# Side-chain edits in a nanobody against ribosomal protein bS20

A helical glutamine, able both to donate and to accept hydrogen bonds, stands among leucines and a methionine at this site on small ribosomal subunit protein bS20 from the Terrabacteria group. The binder is a 118-residue nanobody, numbered sequentially along its chain. All structures and binding effects here come from computation, not experiment.

Target sequence: MTSKKSAQKAARVSQRKAQRNKSIHSSVKTAVTKARKLILQNDLDAAQEAVKQAVKALDKAAQKGVIHPNNAARRKSRLMKRLNQTLAASQRQEE

Starting nanobody: QGQLVESGGGLVQPGGSLRLSCADAGDGFSSYTMAWYRQAPGKERELVALIYLLDNTNYADFVKGRFTISRDNAKSTLYLQMNSLKPEDTAMYYCARIKMSRTEERYWGQGTRVTVSA

Predicted complex (target, then binder):
């Protein structure tokens, strides 16, 4: 009796943790993909907001231990580099 | 509805420094690209500096590292730190909200005058 209840509780906790981690991974993928798409489409106001949201998602995933902090930092750095390159090109066109 | 109010201008000698401020009473200050422009007498308004949504910046070539744009989102205030001022920097200075696909910001305020003279 006691052993069965402990196993059932452990299974429920493991399932909830796995579902949370999967949700965080999916949120990161969605946010980064959207940001990259908007950068490529040269929709610069929307791209900036999407990159901001992707940075937040990467930070949350690192805080929760779902991805390594170094992974989050590298992905944020690469995304910001692409955004800055596109913004610089757009500024020349607006002159 | 927001209004932009510039301040901090004045008369300064060549080589001097000034810090301009722009208070934005409008909603969503942190969601805009913000800019400083200037207009010298008889000249067209020209861009000085931009600060984008993630606080990344861009400067006009004539700035040459002498000016620094920054902002405080908690205070809805934009700043321009101007160092090593030259007579050529004499102008009315305006802040603006910028949409990157369009430049539709219309409340330049009255601006703040900067005069660099011996």
């Amino acid at each position: 009796m006691t052993s069965k209840k402990s196993a059932q509780k452990a299974a429920r906790v493991s399932q909830r943790k796995a579902q949370r981690n999967k949700s965080i991974h999916s949120s990161v993928k969605t946010a980064v993909t959207k940001a990259r798409k908007l950068i490529l489409q040269n929709d610069l106001d929307a791209a900036q907001e999407a990159v901001k949201q992707a940075v937040k998602a990467l930070d949350k995933a690192a805080q929760k231990g779902v991805i390594h902090p170094n992974n989050a930092a590298r992905r944020k750095s690469r995304l910001m580099k692409r955004l800055n390159q596109t913004l610089a090109a757009s500024q020349r066109q607006e002159e | 509805q927001g209004q932009l109010v510039e301040s901090g201008g004045g008369l300064v000698q060549p080589g001097g420094s000034l810090r301009l401020s722009c208070a934005d009473a409008g909603d969503g200050f942190s969601s805009y690209t913000m800019a400083w422009y200037r207009q010298a007498p008889g000249k067209e308004r020209e861009l000085v500096a931009l600060i984008y949504l993630l606080d990344n910046t861009n400067y006009a070539d004539f700035v040459k590292g002498r000016f620094t744009i920054s902002r405080d989102n908690a205070k809805s205030t934009l700043y321009l730190q101007m160092n090593s001022l030259k007579p050529e920097d004499t102008a009315m200075y305006y802040c603006a909200r910028i949409k990157m696909s369009r430049t539709e910001e219309r409340y330049w305020g009255q601006g703040t005058r900067v005069t660099v003279s011996a």

Initially, the nanobody's CDR2 supplies most contacts. Tyr52 lies against target Gln48 and Leu87, Leu53 also meets Gln48, and Leu54 covers target Val51, Lys52 and Met80. Asn56 and Asn58 hydrogen-bond to target Asn84 and Gln91, respectively, while Met100 in CDR3 reaches target Leu44 and Asp45. Each mutant is made from, and compared with, the incumbent, meaning the best design so far.

## 1. Mutant T33S+N56Y

T33S+N56Y is predicted to bind worse. Thr33 in CDR1 only grazes target Gln48, whereas Asn56 rests on target Met80 and hydrogen-bonds to Asn84. The mutant cannot be placed reliably. Tyrosine may be too large to replace the short amide, but the edits are not separated.

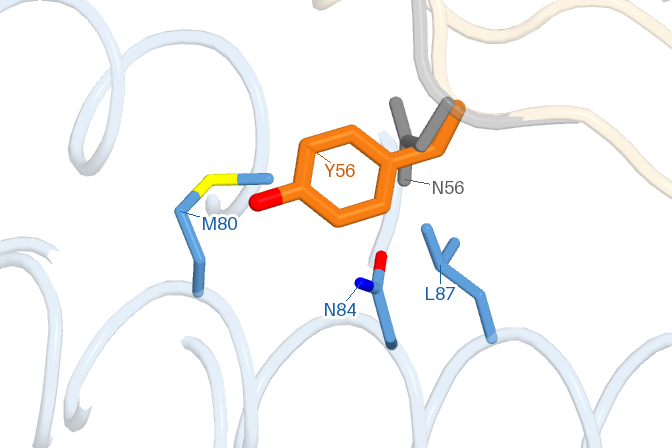
N56Y is laid onto the earlier pose near Met80, Asn84 and Leu87, with the old side chain gray, the new one orange and these target residues blue. Only one of the repeated predictions is pictured each time, with dashes for its possible hydrogen bonds; only those that persist from model to model count as bonds in the text.

## 2. Mutant L53V

With L53V, predicted affinity decreases. Leu53 leans on target Gln48 and hydrogen-bonds to it through the backbone; the valine mutant has no dependable pose. Valine branches close to the backbone, which may not suit CDR2 as it sits here.

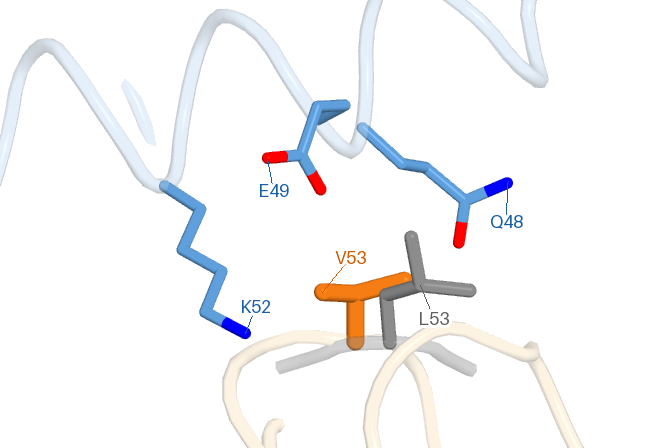
L53V is shown with target Gln48, Glu49 and Lys52.

## 3. Mutant M100G

M100G is expected to reduce affinity. Met100 packs against target Leu44 and Asp45 and makes a backbone hydrogen bond to the latter. No reliable complex emerges with glycine, which plausibly sacrifices the packing and loosens CDR3.

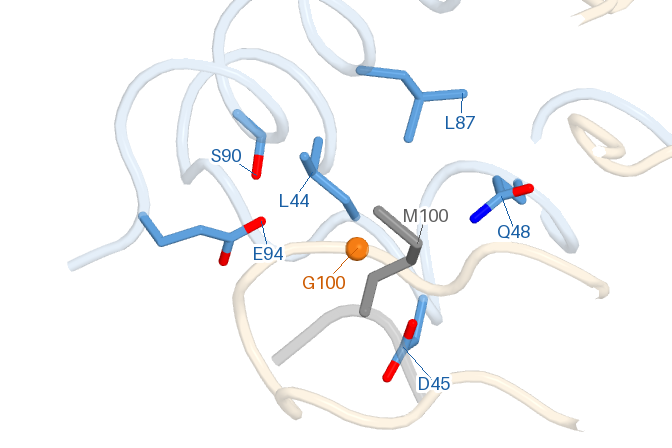
M100G appears near target Leu44, Asp45 and Leu87.

## 4. Mutant L53F

L53F is predicted to be harmful. Whether the packing and backbone bond between Leu53 and target Gln48 survive is unclear, because the mutant's placement is uncertain. Phenylalanine is also hydrophobic, so the trouble may be its larger, rigid shape.

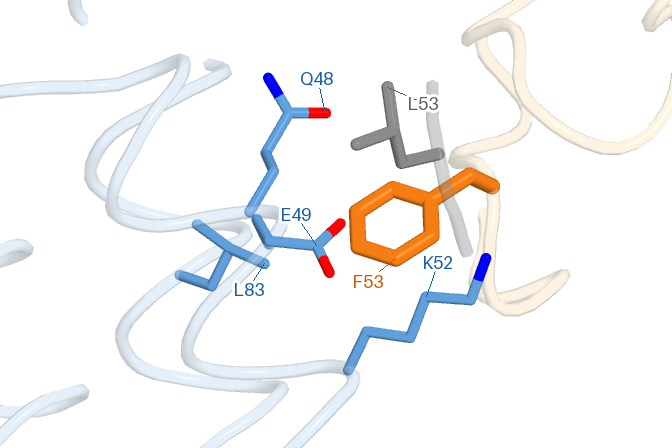
L53F is drawn beside target Gln48, Lys52 and Leu83.

## 5. Mutant Y52G+S101R

Y52G+S101R is predicted to bind better, and both edits enter the incumbent. Gly52 gives up tyrosine's packing against target Gln48 and Leu87, while Arg101 in CDR3 settles against target Asp45, which serine hardly reaches.

The pose shifts: binder Thr33 and framework Tyr37 gain hydrogen bonds to target Gln48 and Gln91, respectively, and binder Asn58 meets target Ala88. Removing the ring may permit this reseating, and arginine complements aspartate's charge, but neither edit can be credited alone.

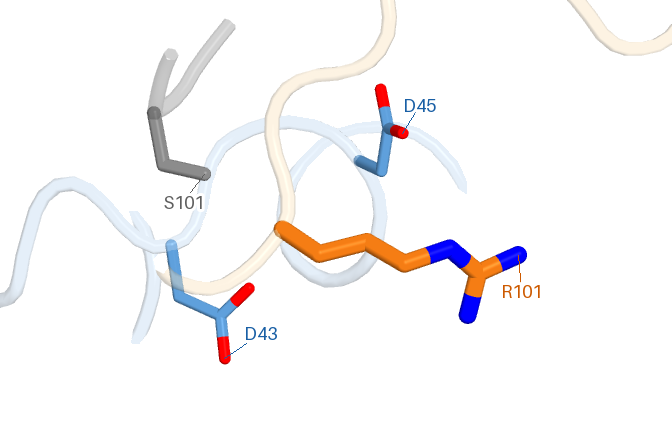
S101R is shown near target Asp43 and Asp45, with the old binder laid onto the new pose.

## 6. Mutant K99N

K99N brings a large predicted loss. Lys99 in CDR3 merely brushes target Asp45, and the mutant has no trustworthy pose. So slight a contact does not explain the result, although losing a positive charge near aspartate may contribute.

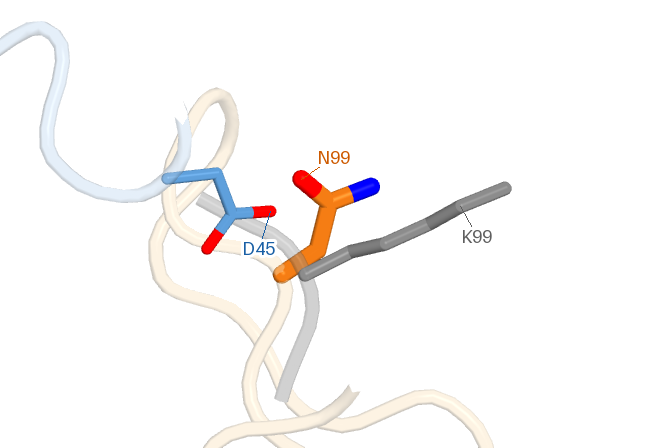
K99N is laid onto the earlier pose beside target Asp45.

## 7. Mutant L53V

L53V, now next to Gly52, is predicted to bind worse. Valine keeps leucine's packing against target Gln48 but loses the backbone hydrogen bond. Binder Thr57 gains a backbone bond to target Asn84, while binder Met100 loses one to the backbone of target Leu44. The exchange appears unfavorable in this setting.

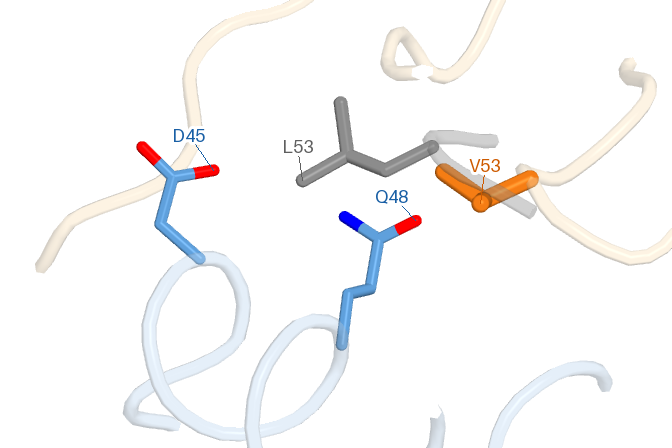
L53V appears with target Asp45 and Gln48.

## 8. Mutant M100G

M100G on the present incumbent lowers predicted affinity. Here Met100 lies against target Leu44 and Leu87 and pairs its backbone with those of Leu44 and Asp45. The mutant cannot be positioned with confidence. Glycine retains the backbone groups, so methionine's side chain probably helps hold them in place.

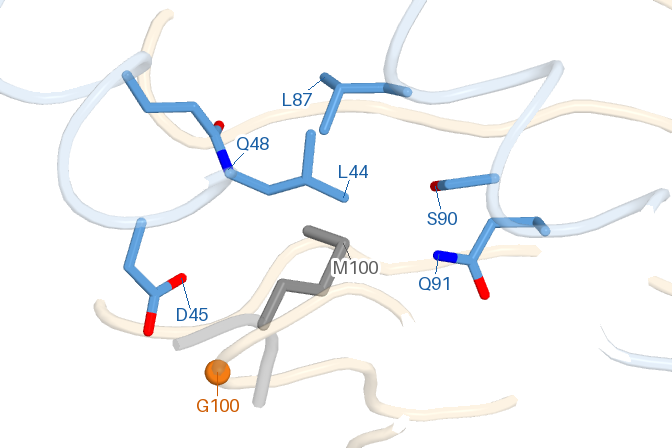
M100G is drawn among target Leu44, Asp45, Leu87 and Gln91.

## 9. Mutant T33V

T33V is a predicted loss. Thr33 hydrogen-bonds to target Gln48, and the mutant yields no reliable arrangement. Valine has nearly the same shape but a methyl in place of the hydroxyl, suggesting that the polar group matters.

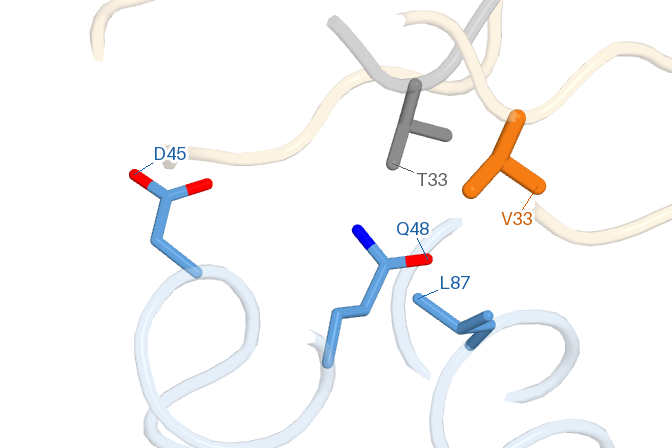
T33V is shown near target Asp45, Gln48 and Leu87.

## 10. Mutant G52E+R101T

G52E+R101T is expected to reduce affinity sharply. Gly52 scarcely meets target Gln48, and Arg101 rests on target Asp45; the new contacts are uncertain. Both edits make the binder more negative near a helix bearing acidic residues, a possible cost that cannot be apportioned between them.

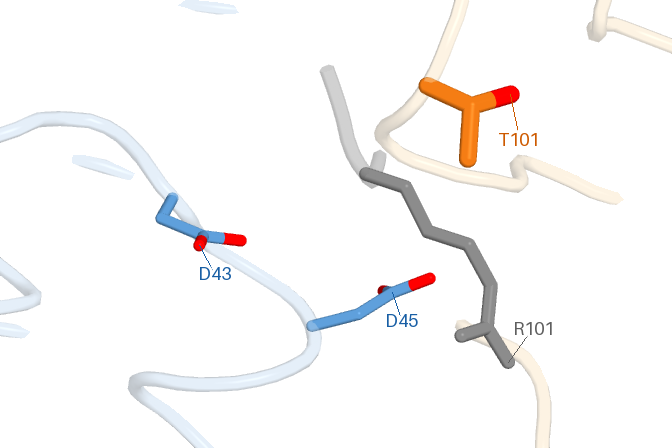
R101T is laid onto the earlier pose near target Asp43 and Asp45.

## 11. Mutant L53R

For L53R, predicted affinity decreases. Arginine preserves leucine's packing and backbone bond with target Gln48 and adds a hydrogen bond to the backbone of target Asp45. These contacts do not explain the loss; desolvating and ordering a long, charged side chain might outweigh the added bond.

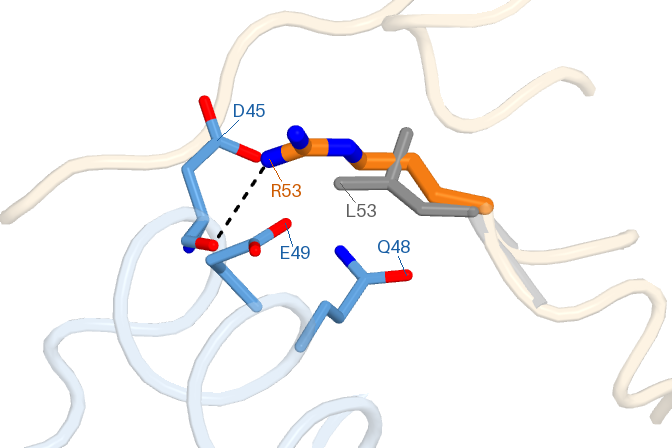
L53R appears beside target Asp45, Gln48 and Glu49.

## 12. Mutant G52I

G52I gives a large predicted gain and is carried forward. Where glycine only skims target Gln48, isoleucine packs against target Leu83, Asn84 and Leu87. A branched aliphatic group seems well matched to these leucines.

Binder Tyr32 now meets target Gln48 and hydrogen-bonds to Glu49, and binder Leu53 reaches target Val51. In exchange, binder Leu50 leaves target Gln91, and binder Leu54 leaves target Lys52 and Met80.

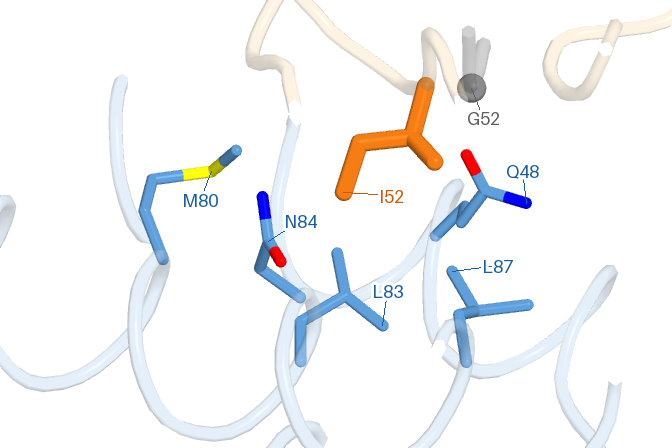
G52I is shown with target Gln48, Leu83, Asn84 and Leu87.

## 13. Mutant Y32V+R106P

Y32V+R106P is predicted to bind far worse. Tyr32 in CDR1 lies on target Gln48 and hydrogen-bonds to Glu49, while Arg106 in CDR3 bonds to target Gln91. Neither new side chain can form such bonds, and proline may distort the backbone. No dependable pose results, and either edit could be responsible.

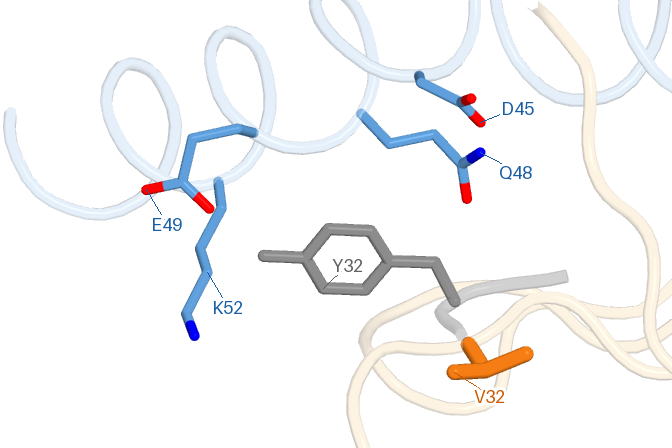
Y32V is drawn near target Gln48, Glu49 and Lys52.

## 14. Mutant E104Y

E104Y is predicted to be harmful. Glu104 in CDR3 hydrogen-bonds to target Gln91, whereas tyrosine rests against target Glu94. Packing on this probably mobile terminal loop seems a poor substitute for a bond to the helix.

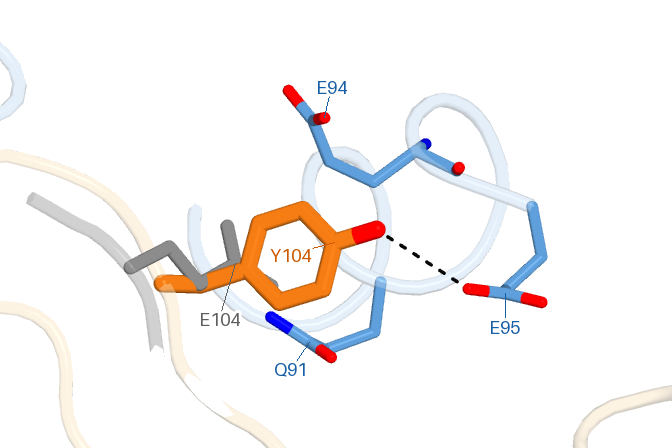
E104Y appears with target Gln91, Glu94 and Glu95.

## 15. Mutant L53V

L53V, now next to Ile52, is expected to enhance affinity and joins the incumbent. Valine keeps the backbone bond to target Gln48 and the packing against Gln48 and Lys52, trading target Val51 and Leu83 for Met80. Binder Leu54 regains target Lys52 and Met80.

The same edit is a predicted loss beside Tyr52 or Gly52. Ile52 may seat the loop so that a shorter neighbor lets Leu54 approach the target.

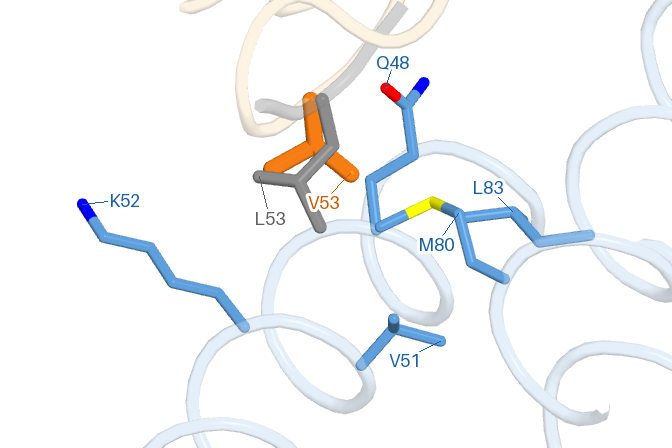
L53V is shown among target Gln48, Val51, Lys52, Met80 and Leu83.

## 16. Mutant I52T+R106P

With I52T+R106P, predicted affinity falls steeply. The nanobody adopts a different pose, in which Thr52 touches target Ser14 and Pro106 touches target Lys4. These replace isoleucine's packing on target Leu83, Asn84 and Leu87 and arginine's bond to Gln91. Either lost anchor could underlie the displacement.

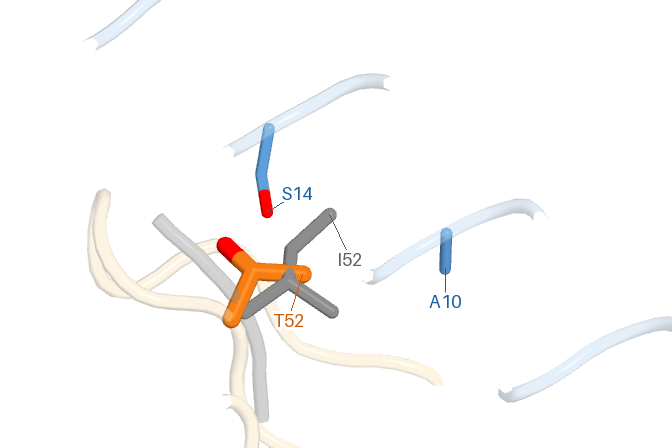
I52T is drawn near target Ala10 and Ser14, with the old binder laid onto the new pose.

## 17. Mutant T33G

T33G is predicted to bind worse. Threonine's hydrogen bond to target Gln48 gives way to a glancing contact. Binder Tyr32 loses its packing on target Glu49, and binder Val53 and Leu54 withdraw from target Met80. New contacts from binder Ile52, Ile98 and Lys99 to target Met80, Leu87 and Gln91, respectively, apparently fail to compensate.

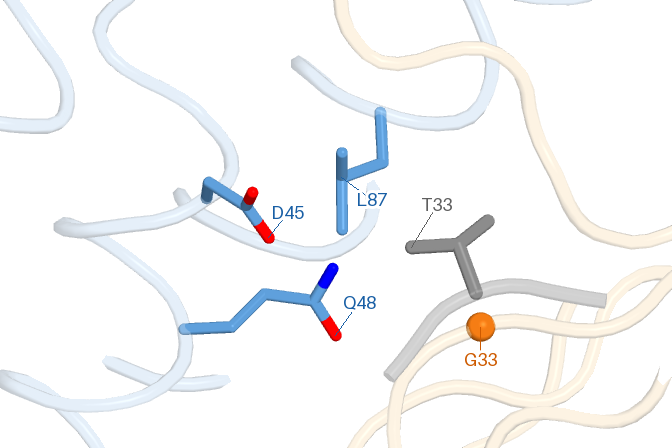
T33G appears near target Asp45, Gln48 and Leu87.

## 18. Mutant R106S

R106S produces a large predicted loss. Serine hardly reaches target Gln91, to which arginine hydrogen-bonds, and binder Glu104 loses its own bond there. Binder Met100 also exchanges a backbone bond to target Asp45 for packing. Arginine may organize a polar network around Gln91, consistent with both mutants containing R106P.

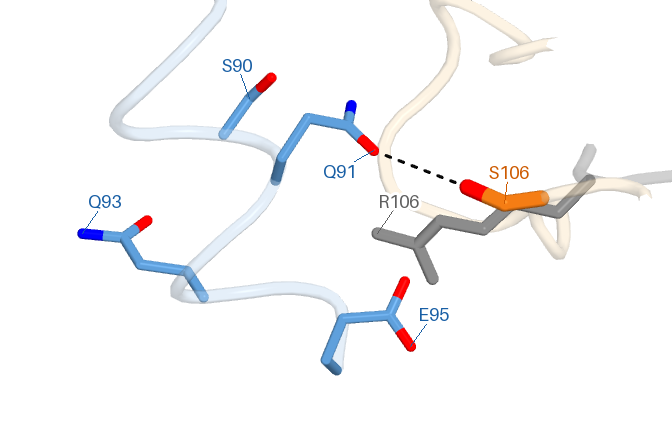
R106S is shown with target Ser90, Gln91, Gln93 and Glu95.

## 19. Mutant N58W

N58W is expected to reduce affinity greatly. Asn58 in CDR2 hydrogen-bonds to target Asn84 and Arg92 and lies against Asn84 and Ala88. Tryptophan covers all three but makes neither bond. Binder Leu47 gains target Ala88, while binder Tyr32 loses packing on target Glu49. Bulk seems unable to replace the amide's polar pairing.

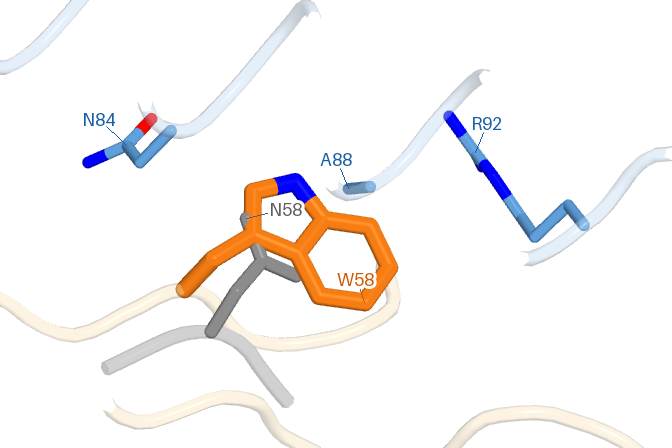
N58W is drawn beside target Asn84, Ala88 and Arg92.

## The best design and what the target favors

Mutant 15 ranks best overall. It carries Y52I+L53V+S101R relative to the start, has a confidently modelled interface, and is predicted to bind far better.

Final nanobody: QGQLVESGGGLVQPGGSLRLSCADAGDGFSSYTMAWYRQAPGKERELVALIIVLDNTNYADFVKGRFTISRDNAKSTLYLQMNSLKPEDTAMYYCARIKMRRTEERYWGQGTRVTVSA

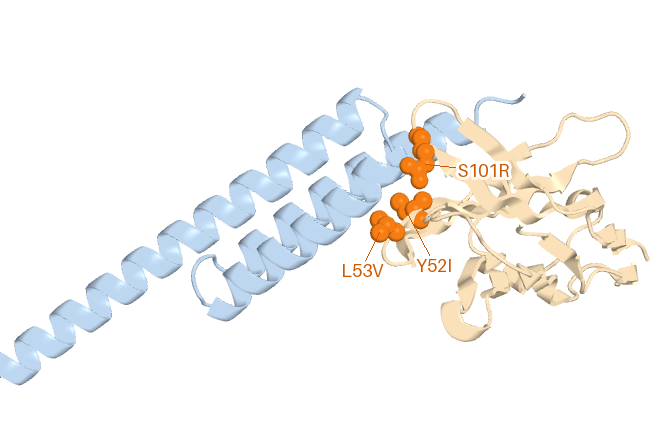
The final complex shows the target in pale blue and the binder in pale orange, with side chains that differ from the start as orange spheres.

The predictions favor a compact hydrophobic center in CDR2: Ile52 against target Leu83 and Leu87, with Val53 and Leu54 over target Lys52 and Met80. Valine is preferred at position 53 only with Ile52 present. In CDR3, they favor the long nonpolar Met100 against target Leu44 and Leu87, and positive residues near target Asp45, although Arg101 is never tested alone and the role of Lys99 is unexplained.

Around this center, the predictions favor polar side chains of suitable reach: Thr33 for target Gln48, Asn58 for target Asn84 and Arg92, and Glu104 with Arg106 for target Gln91. Support for binder Tyr32 and Asn56 comes only from paired edits. The changes to avoid, on these predictions, are aromatic residues in place of the hydrogen-bonding ones at 58 and 104, loss of the hydroxyl at 33, shortening at 99, 100 or 106, and phenylalanine or arginine at 53.